User: The surface this binder covers is a stretch of helix and the neighbouring strands on bacterial pyridoxine/pyridoxamine 5'-phosphate oxidase. The binder is a 65-residue minibinder with three helices.

Target sequence: MDPKISEIRKSYTLSSLEIEDAGSDPVLFFQKWFEEAVQSEVLEVNAMTLATVTQDGKPDARIVLLKGILKESFLFYTNYESRKGTELETNPNVCLVFFWPELERQVRIEGNVTKVSREVSKEYFHSRPRESQIGALASPQSQKIPDRKFLEGRFQKFTNQYQNKEVDLPNHWGGYAVYPCRIEFWQGRSSRLHDRIVFERDTSSSWEKFRIAP

Starting binder: NRDRRSDAARHLFFPNLSPEEREEGMRLLDEIFEIMDRQARGETSPELERRKQEAIERLREIIYQ

Backbone model:
């Protein structure tokens, strides 16, 4: 008898998380867990789901990469004119999800976005490999295109245009900073009694810390 | 016990600091995380908690300057 997908289960045995272990600053605790994920060779440790809200109030999501933490905010870079970029212009509320299955961990971050400065965006843009800079110019992210040759042609066009000179930062390319108001740390445990520790604050107050039921 | 992967991860946390500020920030993080690990093992002295809070405050001064 073939197993059903509904019967696939994982036994969580690696660790526990007591509320005291998380300390008082969830961004520091995130950094600690992030470093542990790096040390445990989690694949694509900085990959995170970015959940956004469409103009008509529906959920949307895709993977983006964490590129920095600055003054408690989580940074990623994108084309502001992409689908996610246009959604963020209408509704800046987001959720970020990290999944580190090798450690049986998840982190959920709720917050809102603002654009980082053009200076921060320029510094990061120029730190990327040149081919990545050209790719950012060539891809009209999220727009309908006829085929892959269209992208290859645009890539070659901009490669030629910027031969032997610095690539200009596009006006439509830059960073977002996610300022967190709620961060949940999830640690897998046996018997479905997983540890879930939440930090929560309103816009300017100190963090409140508590446990929630699994 | 820092390694190269941990150093790379910390650059995400300190993207706009001078080399000197980043070195101090990394030392402070090492101290903070070591204290957190000791507390998780049952060391709960008020002195250890005070040291952790002082390191956190210094780290915030570096990050928010």
């Amino acid at each position: 008898m073939d197993p059903k997908i509904s019967e696939i289960r994982k036994s969580y045995t690696l660790s526990s998380l007591e509320i005291e272990d998380a300390g008082s600053d969830p961004v520091l605790f995130f950094q600690k867990w992030f470093e542990e994920a790096v040390q445990s060779e989690v694949l694509e440790v900085n990959a995170m789901t970015l959940a956004t809200v469409t103009q008509d109030g529906k959920p949307d999501a895709r993977i983006v990469l964490l590129k920095g933490i600055l003054k408690e905010s989580f940074l990623f870079y994108t084309n502001y004119e992409s689908r996610k970029g246009t959604e963020l212009e209408t509704n800046p509320n987001v959720c970020l999800v990290f999944f580190w299955p090798e450690l049986e961990r998840q982190v959920r971050i709720e917050g809102n976005v603002t654009k980082v400065s053009r200076e921060v965006s320029k510094e990061y843009f120029h730190s990327r490999p040149r081919e990545s800079q050209i790719g950012a110019l060539a891809s009209p992210q999220s727009q309908k295109i006829p085929d892959r040759k269209f992208l290859e042609g645009r890539f070659q066009k901009f490669t030629n245009q910027y031969q032997n000179k610095e690539v200009d930062l596009p006006n439509h390319w830059g960073g977002y900073a996610v300022y967190p108001c709620r961060i949940e740390f999830w640690q897998g445990r046996s018997s479905r009694l997983h540890d879930r520790i939440v930090f929560e604050r309103d816009t300017s107050s100190s963090w409140e810390k508590f446990r929630i039921a699994p | 016990n820092r390694d190269r992967r941990s150093d790379a991860a910390r650059h995400l946390f300190f993207p706009n600091l001078s080399p000197e500020e980043r070195e101090e920030g990394m030392r402070l993080l090492d101290e903070i995380f070591e204290i957190m690990d000791r507390q998780a093992r049952g060391e709960t002295s008020p002195e250890l908690e005070r040291r952790k809070q002082e390191a956190i405050e210094r780290l915030r001064e570096i990050i928010y300057q």

How do they fit together?

Expert: All structures and effects here are predictions, with no binding measurements behind them. On the binder's first helix, Ala9, Leu12 and Phe13 lie against a patch that includes target Phe34 and Ile69. Binder Phe33, Met36 and Asp37, on the second helix, meet target Lys32. The third helix reaches target Asp25, Leu28, Lys71 and Glu72. Each mutant is compared with the reference, the best design so far.

User: What does N16K/A40E do to the binder?

Expert: It ranks far worse. Binder Asn16, in a loop, only grazes target Leu70 and Glu123, and Ala40, on the second helix, grazes target Asp21. The mutant has no reliable predicted pose. A glutamate near Asp21 could be repelled, but that is an inference, and neither mutation is tested alone.

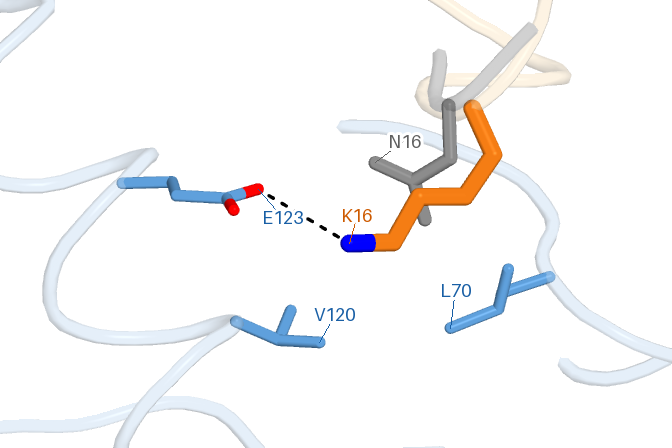
N16K near target Leu70, Val120 and Glu123, with the old side chain in gray, the new one in orange and target residues in blue. The close-ups each come from a single predicted structure, whose polar contacts are dashed; some don't hold up in repeat predictions, and the text doesn't count them.

User: How about F33Y/M36Y on the second helix?

Expert: This pair ranks lower. Binder Phe33 rests on target Gln31 and Lys32, and Met36 on target Phe29 and Lys32. With two tyrosines the binder shifts: Tyr33 hydrogen-bonds to the target backbone at Ala22 and Phe29, and Tyr36 at Ser24. Meanwhile the first helix loses contacts with target Phe34, Glu35 and Gly68. The new hydrogen bonds seem not to repay that displacement.

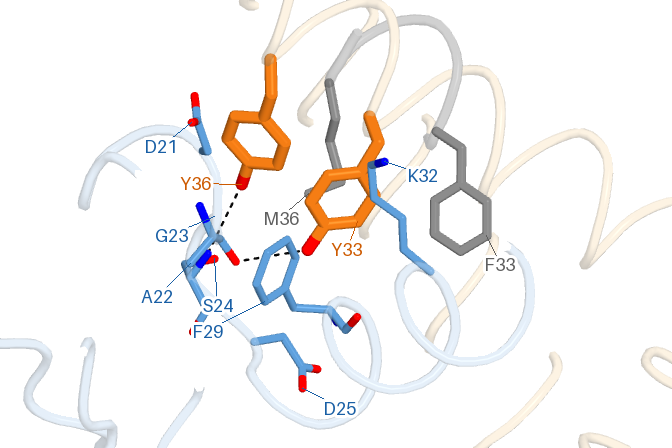
F33Y/M36Y with target Asp21 through Asp25, Phe29 and Lys32.

User: And A9L/P15V?

Expert: It ranks better and becomes the reference. On the first helix, Leu9 keeps alanine's contact with target Phe34 and also reaches target Asn46. In the following loop, Pro15 hardly meets the target, whereas Val15 settles against target Gly68, Leu70 and Leu75. Binder Arg60 loses its salt bridge to target Glu72, but the added nonpolar packing plausibly outweighs that. The two mutations share the credit.

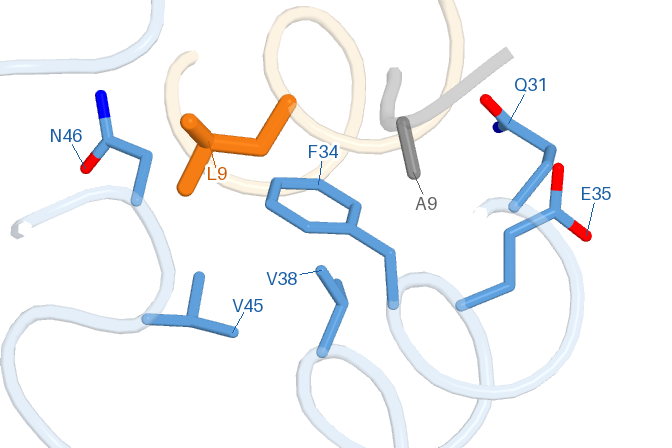
A9L with target Gln31, Phe34, Glu35, Val38, Val45 and Asn46.

User: What happens with D37G/Y64F?

Expert: The pair is predicted to be very harmful, leaving no dependable pose. Binder Asp37 forms a salt bridge with target Lys32, despite lying near the like-charged target Glu36. Tyr64, on the third helix, leans on target Lys71. Glycine removes the bridge and tends to loosen helices, which may matter more than tyrosine's lost hydroxyl.

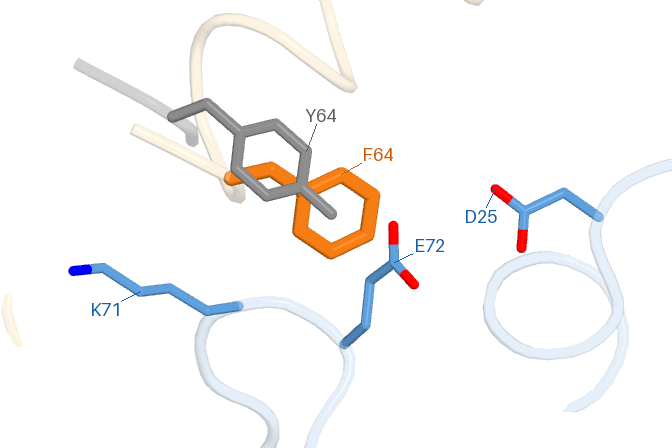
Y64F with target Asp25, Lys71 and Glu72.

User: What about L12Y/M36Y?

Expert: This mutant ranks below the reference. Binder Leu12 fits against target Phe34, Leu66, Lys67 and Gly68, and makes a backbone-to-backbone hydrogen bond with target Ile69. Tyr12 stays along that strand and reaches target Leu75, but gives up Phe34, Leu66 and the hydrogen bond. Tyr36 keeps methionine's partners, so the likelier problem is a ring too bulky for position 12.

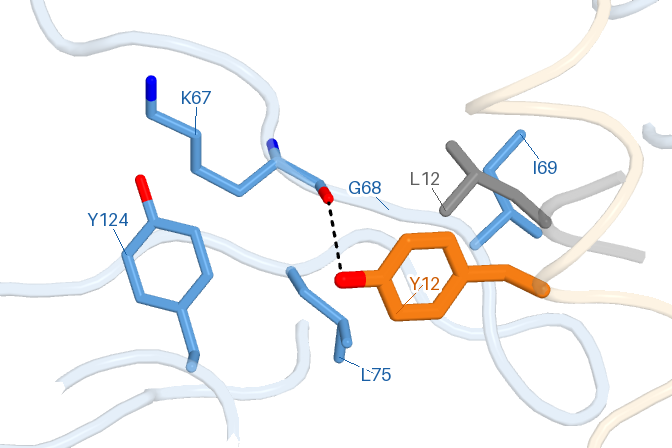
L12Y, with the old binder laid onto the new pose, beside target Lys67, Gly68, Ile69, Leu75 and Tyr124.

User: How does L9V/F33I fare?

Expert: It ranks much lower. In the reference, binder Leu9 touches target Phe34 and Asn46, while Phe33 spreads over target Leu28, Gln31, Lys32 and Glu35. The mutant cannot be placed with confidence. Both replacements are smaller and branch close to the backbone, so they may cover less surface and suit a helix less well.

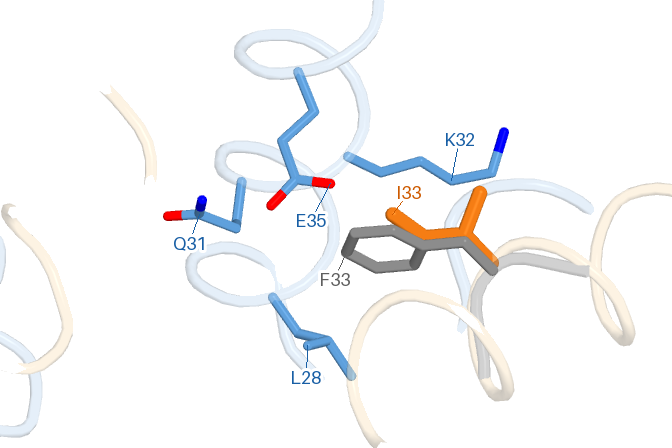
F33I, laid onto the earlier design's pose, with target Leu28, Gln31, Lys32 and Glu35.

User: What does L9Y/I63M do?

Expert: It is expected to reduce affinity. Binder Tyr9 keeps target Phe34 but trades Asn46 for Val38. On the third helix, Ile63 brushes target Lys71, and Met63 merely brushes that residue and target Gln31. Binder Arg5 even gains a hydrogen bond to the backbone of target Val42, so the contacts do not clearly explain the decline.

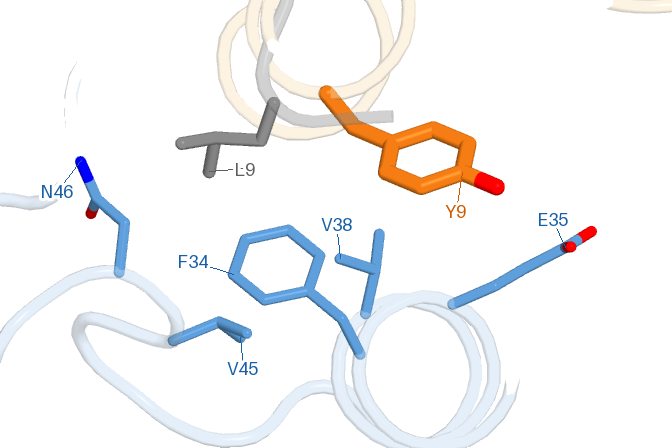
L9Y with target Phe34, Glu35, Val38, Val45 and Asn46.

User: And L9V/R10Y?

Expert: That combination ranks far worse. Binder Val9 touches target Val38 but reaches neither Phe34 nor Asn46. Arg10 only skims target Glu35 and Val38, and Tyr10 finds no lasting partner. Binder Val15 also slips off target Gly68, although Arg60 regains its bridge to target Glu72. Losing the hydrophobic contact with Phe34 is a plausible cost.

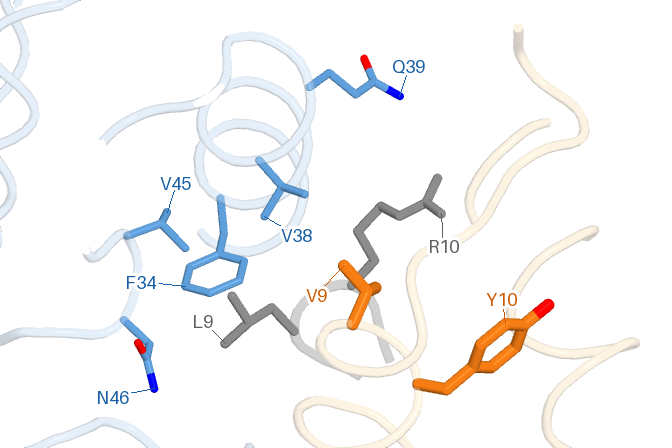
L9V/R10Y with target Phe34, Val38, Gln39, Val45 and Asn46.

User: What comes of L9A/F33L?

Expert: A large drop in affinity is expected. Binder position 9 loses leucine's reach to target Asn46, position 33 loses the ring lying across target Gln31 and Lys32, and no convincing pose emerges. The starting design docks with Ala9, so suspicion falls more on Leu33 or on the combination.

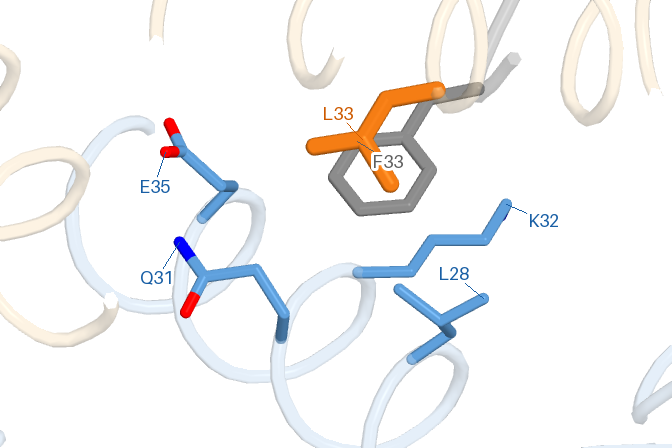
F33L with target Leu28, Gln31, Lys32 and Glu35.

User: How about R10H/F13Y?

Expert: It ranks far below the reference. Binder His10 makes no consistent contact where arginine made light ones. Phe13 sits against target Gln31 and Ile69, but Tyr13 keeps only Gln31, and binder Leu9 loses target Asn46. A hydroxyl may be unwelcome beside the nonpolar Ile69, though His10 could also contribute.

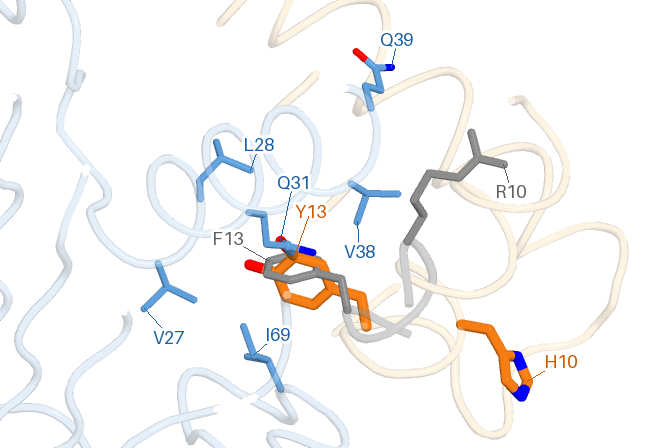
R10H/F13Y with target Val27, Leu28, Gln31, Val38, Gln39 and Ile69.

User: What is the effect of L9E/L29A?

Expert: The prediction is that it is very harmful, and the pose becomes uncertain. Glu9 replaces the binder's hydrophobic contact on target Phe34 with a negative charge, close to target Glu35. Binder Leu29, on the second helix, scarcely reaches target Leu28 and Gln31, but shortening it might weaken the binder's own core. Either could account for the result.

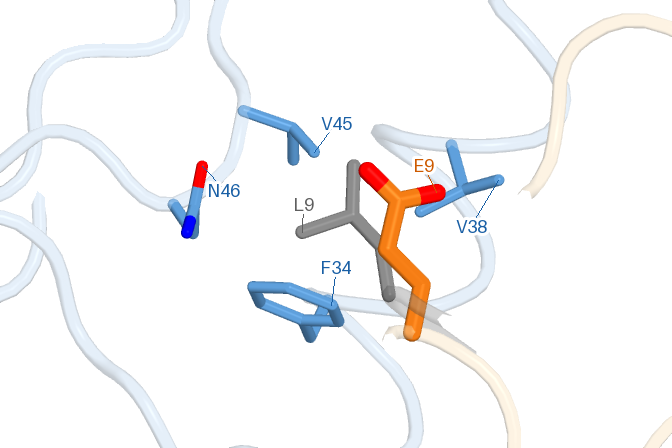
L9E with target Phe34, Val38, Val45 and Asn46.

User: And L9F/Y64F?

Expert: This one ranks lower. Binder Phe9 retains target Phe34 and Asn46 and adds Val38 and Val45. Phe64 retains target Lys71 and adds Glu72. The broader contact brings no benefit, for reasons the contacts leave open. Since Phe64 permits a pose here, the earlier collapse of D37G/Y64F more likely involves Gly37.

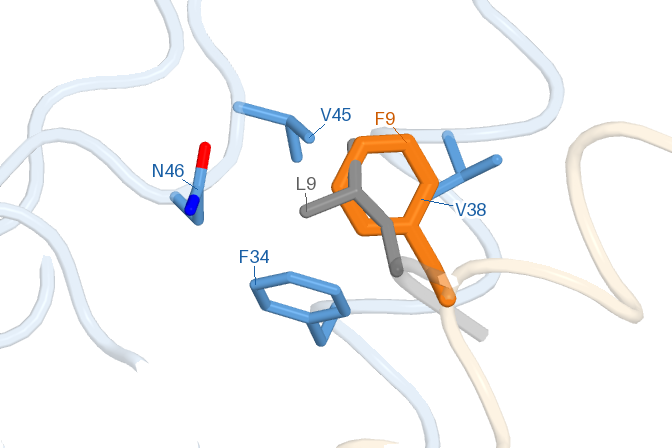
L9F with target Phe34, Val38, Val45 and Asn46.

User: What does R10K/T44R give?

Expert: It ranks far better and takes over as the reference. Binder Lys10 gives up arginine's light contacts, and loop position 44 has no regular target partner as threonine or arginine. Elsewhere, binder Arg5 gains target Val38, Val15 gains target Ile69, and Leu9 exchanges target Asn46 for Glu35. The first helix may seat better, or added positive charge may suit the nearby acidic residues. No direct contact explains the gain, and neither mutation can be singled out.

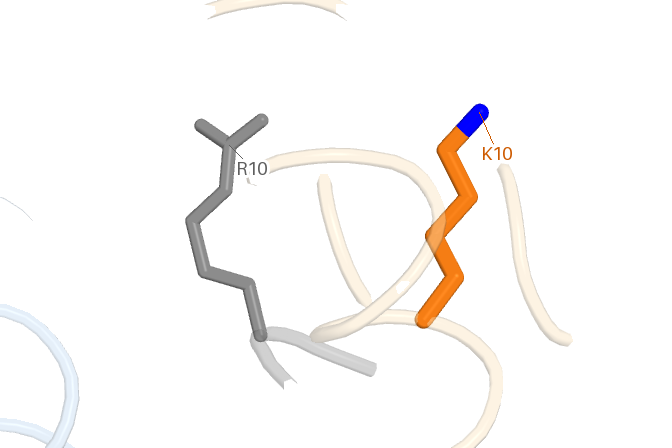
R10K, with the old binder laid onto the new pose and no target residue near enough to draw.

User: How does N1S/F33L compare?

Expert: It ranks much worse, with no trustworthy pose. Binder Asn1, at the tip of the chain, has no stable target contact, while Phe33 covers target Gln31, Lys32 and Glu35. That makes the loss of the ring the more probable cause.

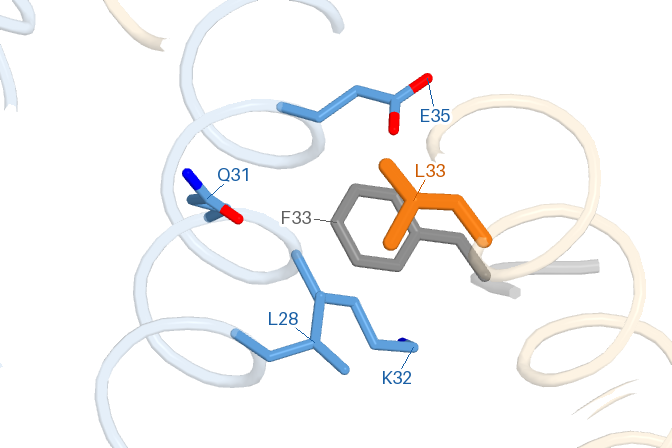
F33L beside target Leu28, Gln31, Lys32 and Glu35.

User: And F33L/R60K?

Expert: It is expected to reduce affinity sharply. Binder Leu33 holds only target Lys32, losing Gln31 and Glu35, although binder Leu29 picks up Gln31. On the third helix, Arg60 forms a salt bridge with target Asp25 that the shorter Lys60 does not maintain. Both losses may count, since keeping a residue hydrophobic or positive does not guarantee the same reach.

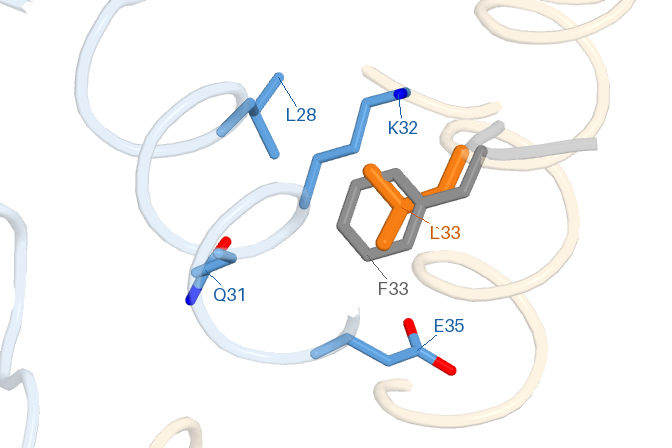
F33L against target Leu28, Gln31, Lys32 and Glu35.

User: What about S6N/M26F?

Expert: The mutant ranks lower. Binder Ser6 has no persistent contact in the reference, and Asn6 gains target Val38. On the second helix, Met26 grazes target Glu35, but Phe26 does not. Binder Arg44 gains a salt bridge with target Asp21, while Leu9 moves from target Glu35 to Val38 and Leu12 loses target Leu66. Slightly poorer seating of the first helix is one possible explanation.

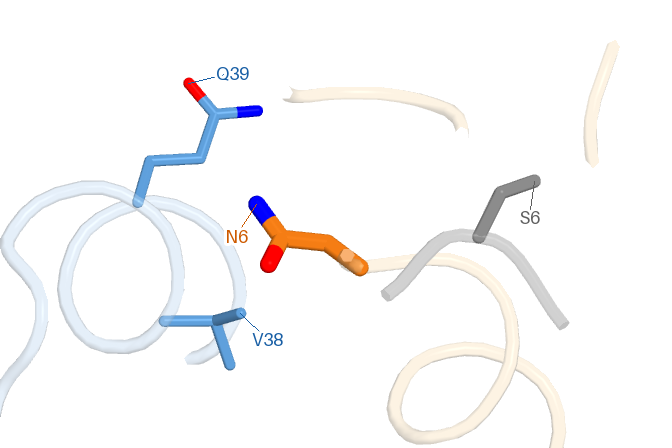
S6N with target Val38 and Gln39.

User: Which design is best overall?

Expert: The one carrying A9L/R10K/P15V/T44R. It ranks far higher than the start, and its interface is predicted with confidence.

Final binder: NRDRRSDALKHLFFVNLSPEEREEGMRLLDEIFEIMDRQARGERSPELERRKQEAIERLREIIYQ

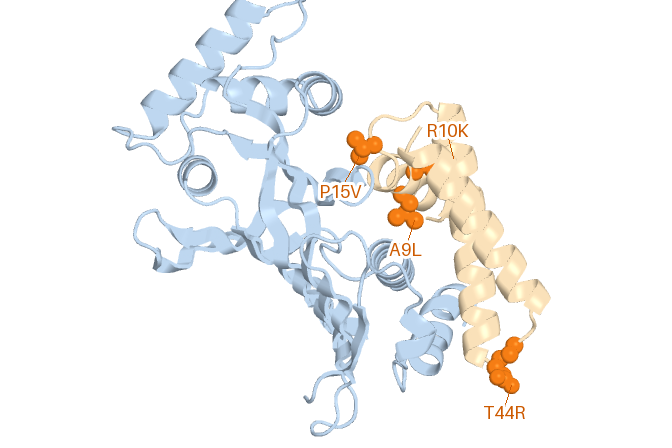
The final complex, with the target in pale blue, the binder in pale orange and the side chains that differ from the start as orange spheres.

User: So what does this target want from a binder?

Expert: The predictions favor hydrophobic packing on target Phe34 and the strands beside it, using binder Leu9, Leu12, Phe13 and Val15, with Leu12 hydrogen-bonding through its backbone to target Ile69. They also favor Phe33 across target Gln31, Lys32 and Glu35, Met36 on target Phe29, and salt bridges from binder Asp37 to target Lys32 and from binder Arg60 to target Asp25. Binder Lys10 and Arg44 are favored together, though neither holds a steady contact.

Because the mutations come in pairs, the warnings are inferences. The predictions argue against shrinking, charging or adding a ring to Leu9, placing tyrosine at binder positions 12, 13 or 36, and giving up either salt bridge. Most consistently, they favor keeping Phe33: the mutant with tyrosine there ranks lower, and every mutant with leucine or isoleucine ranks far lower.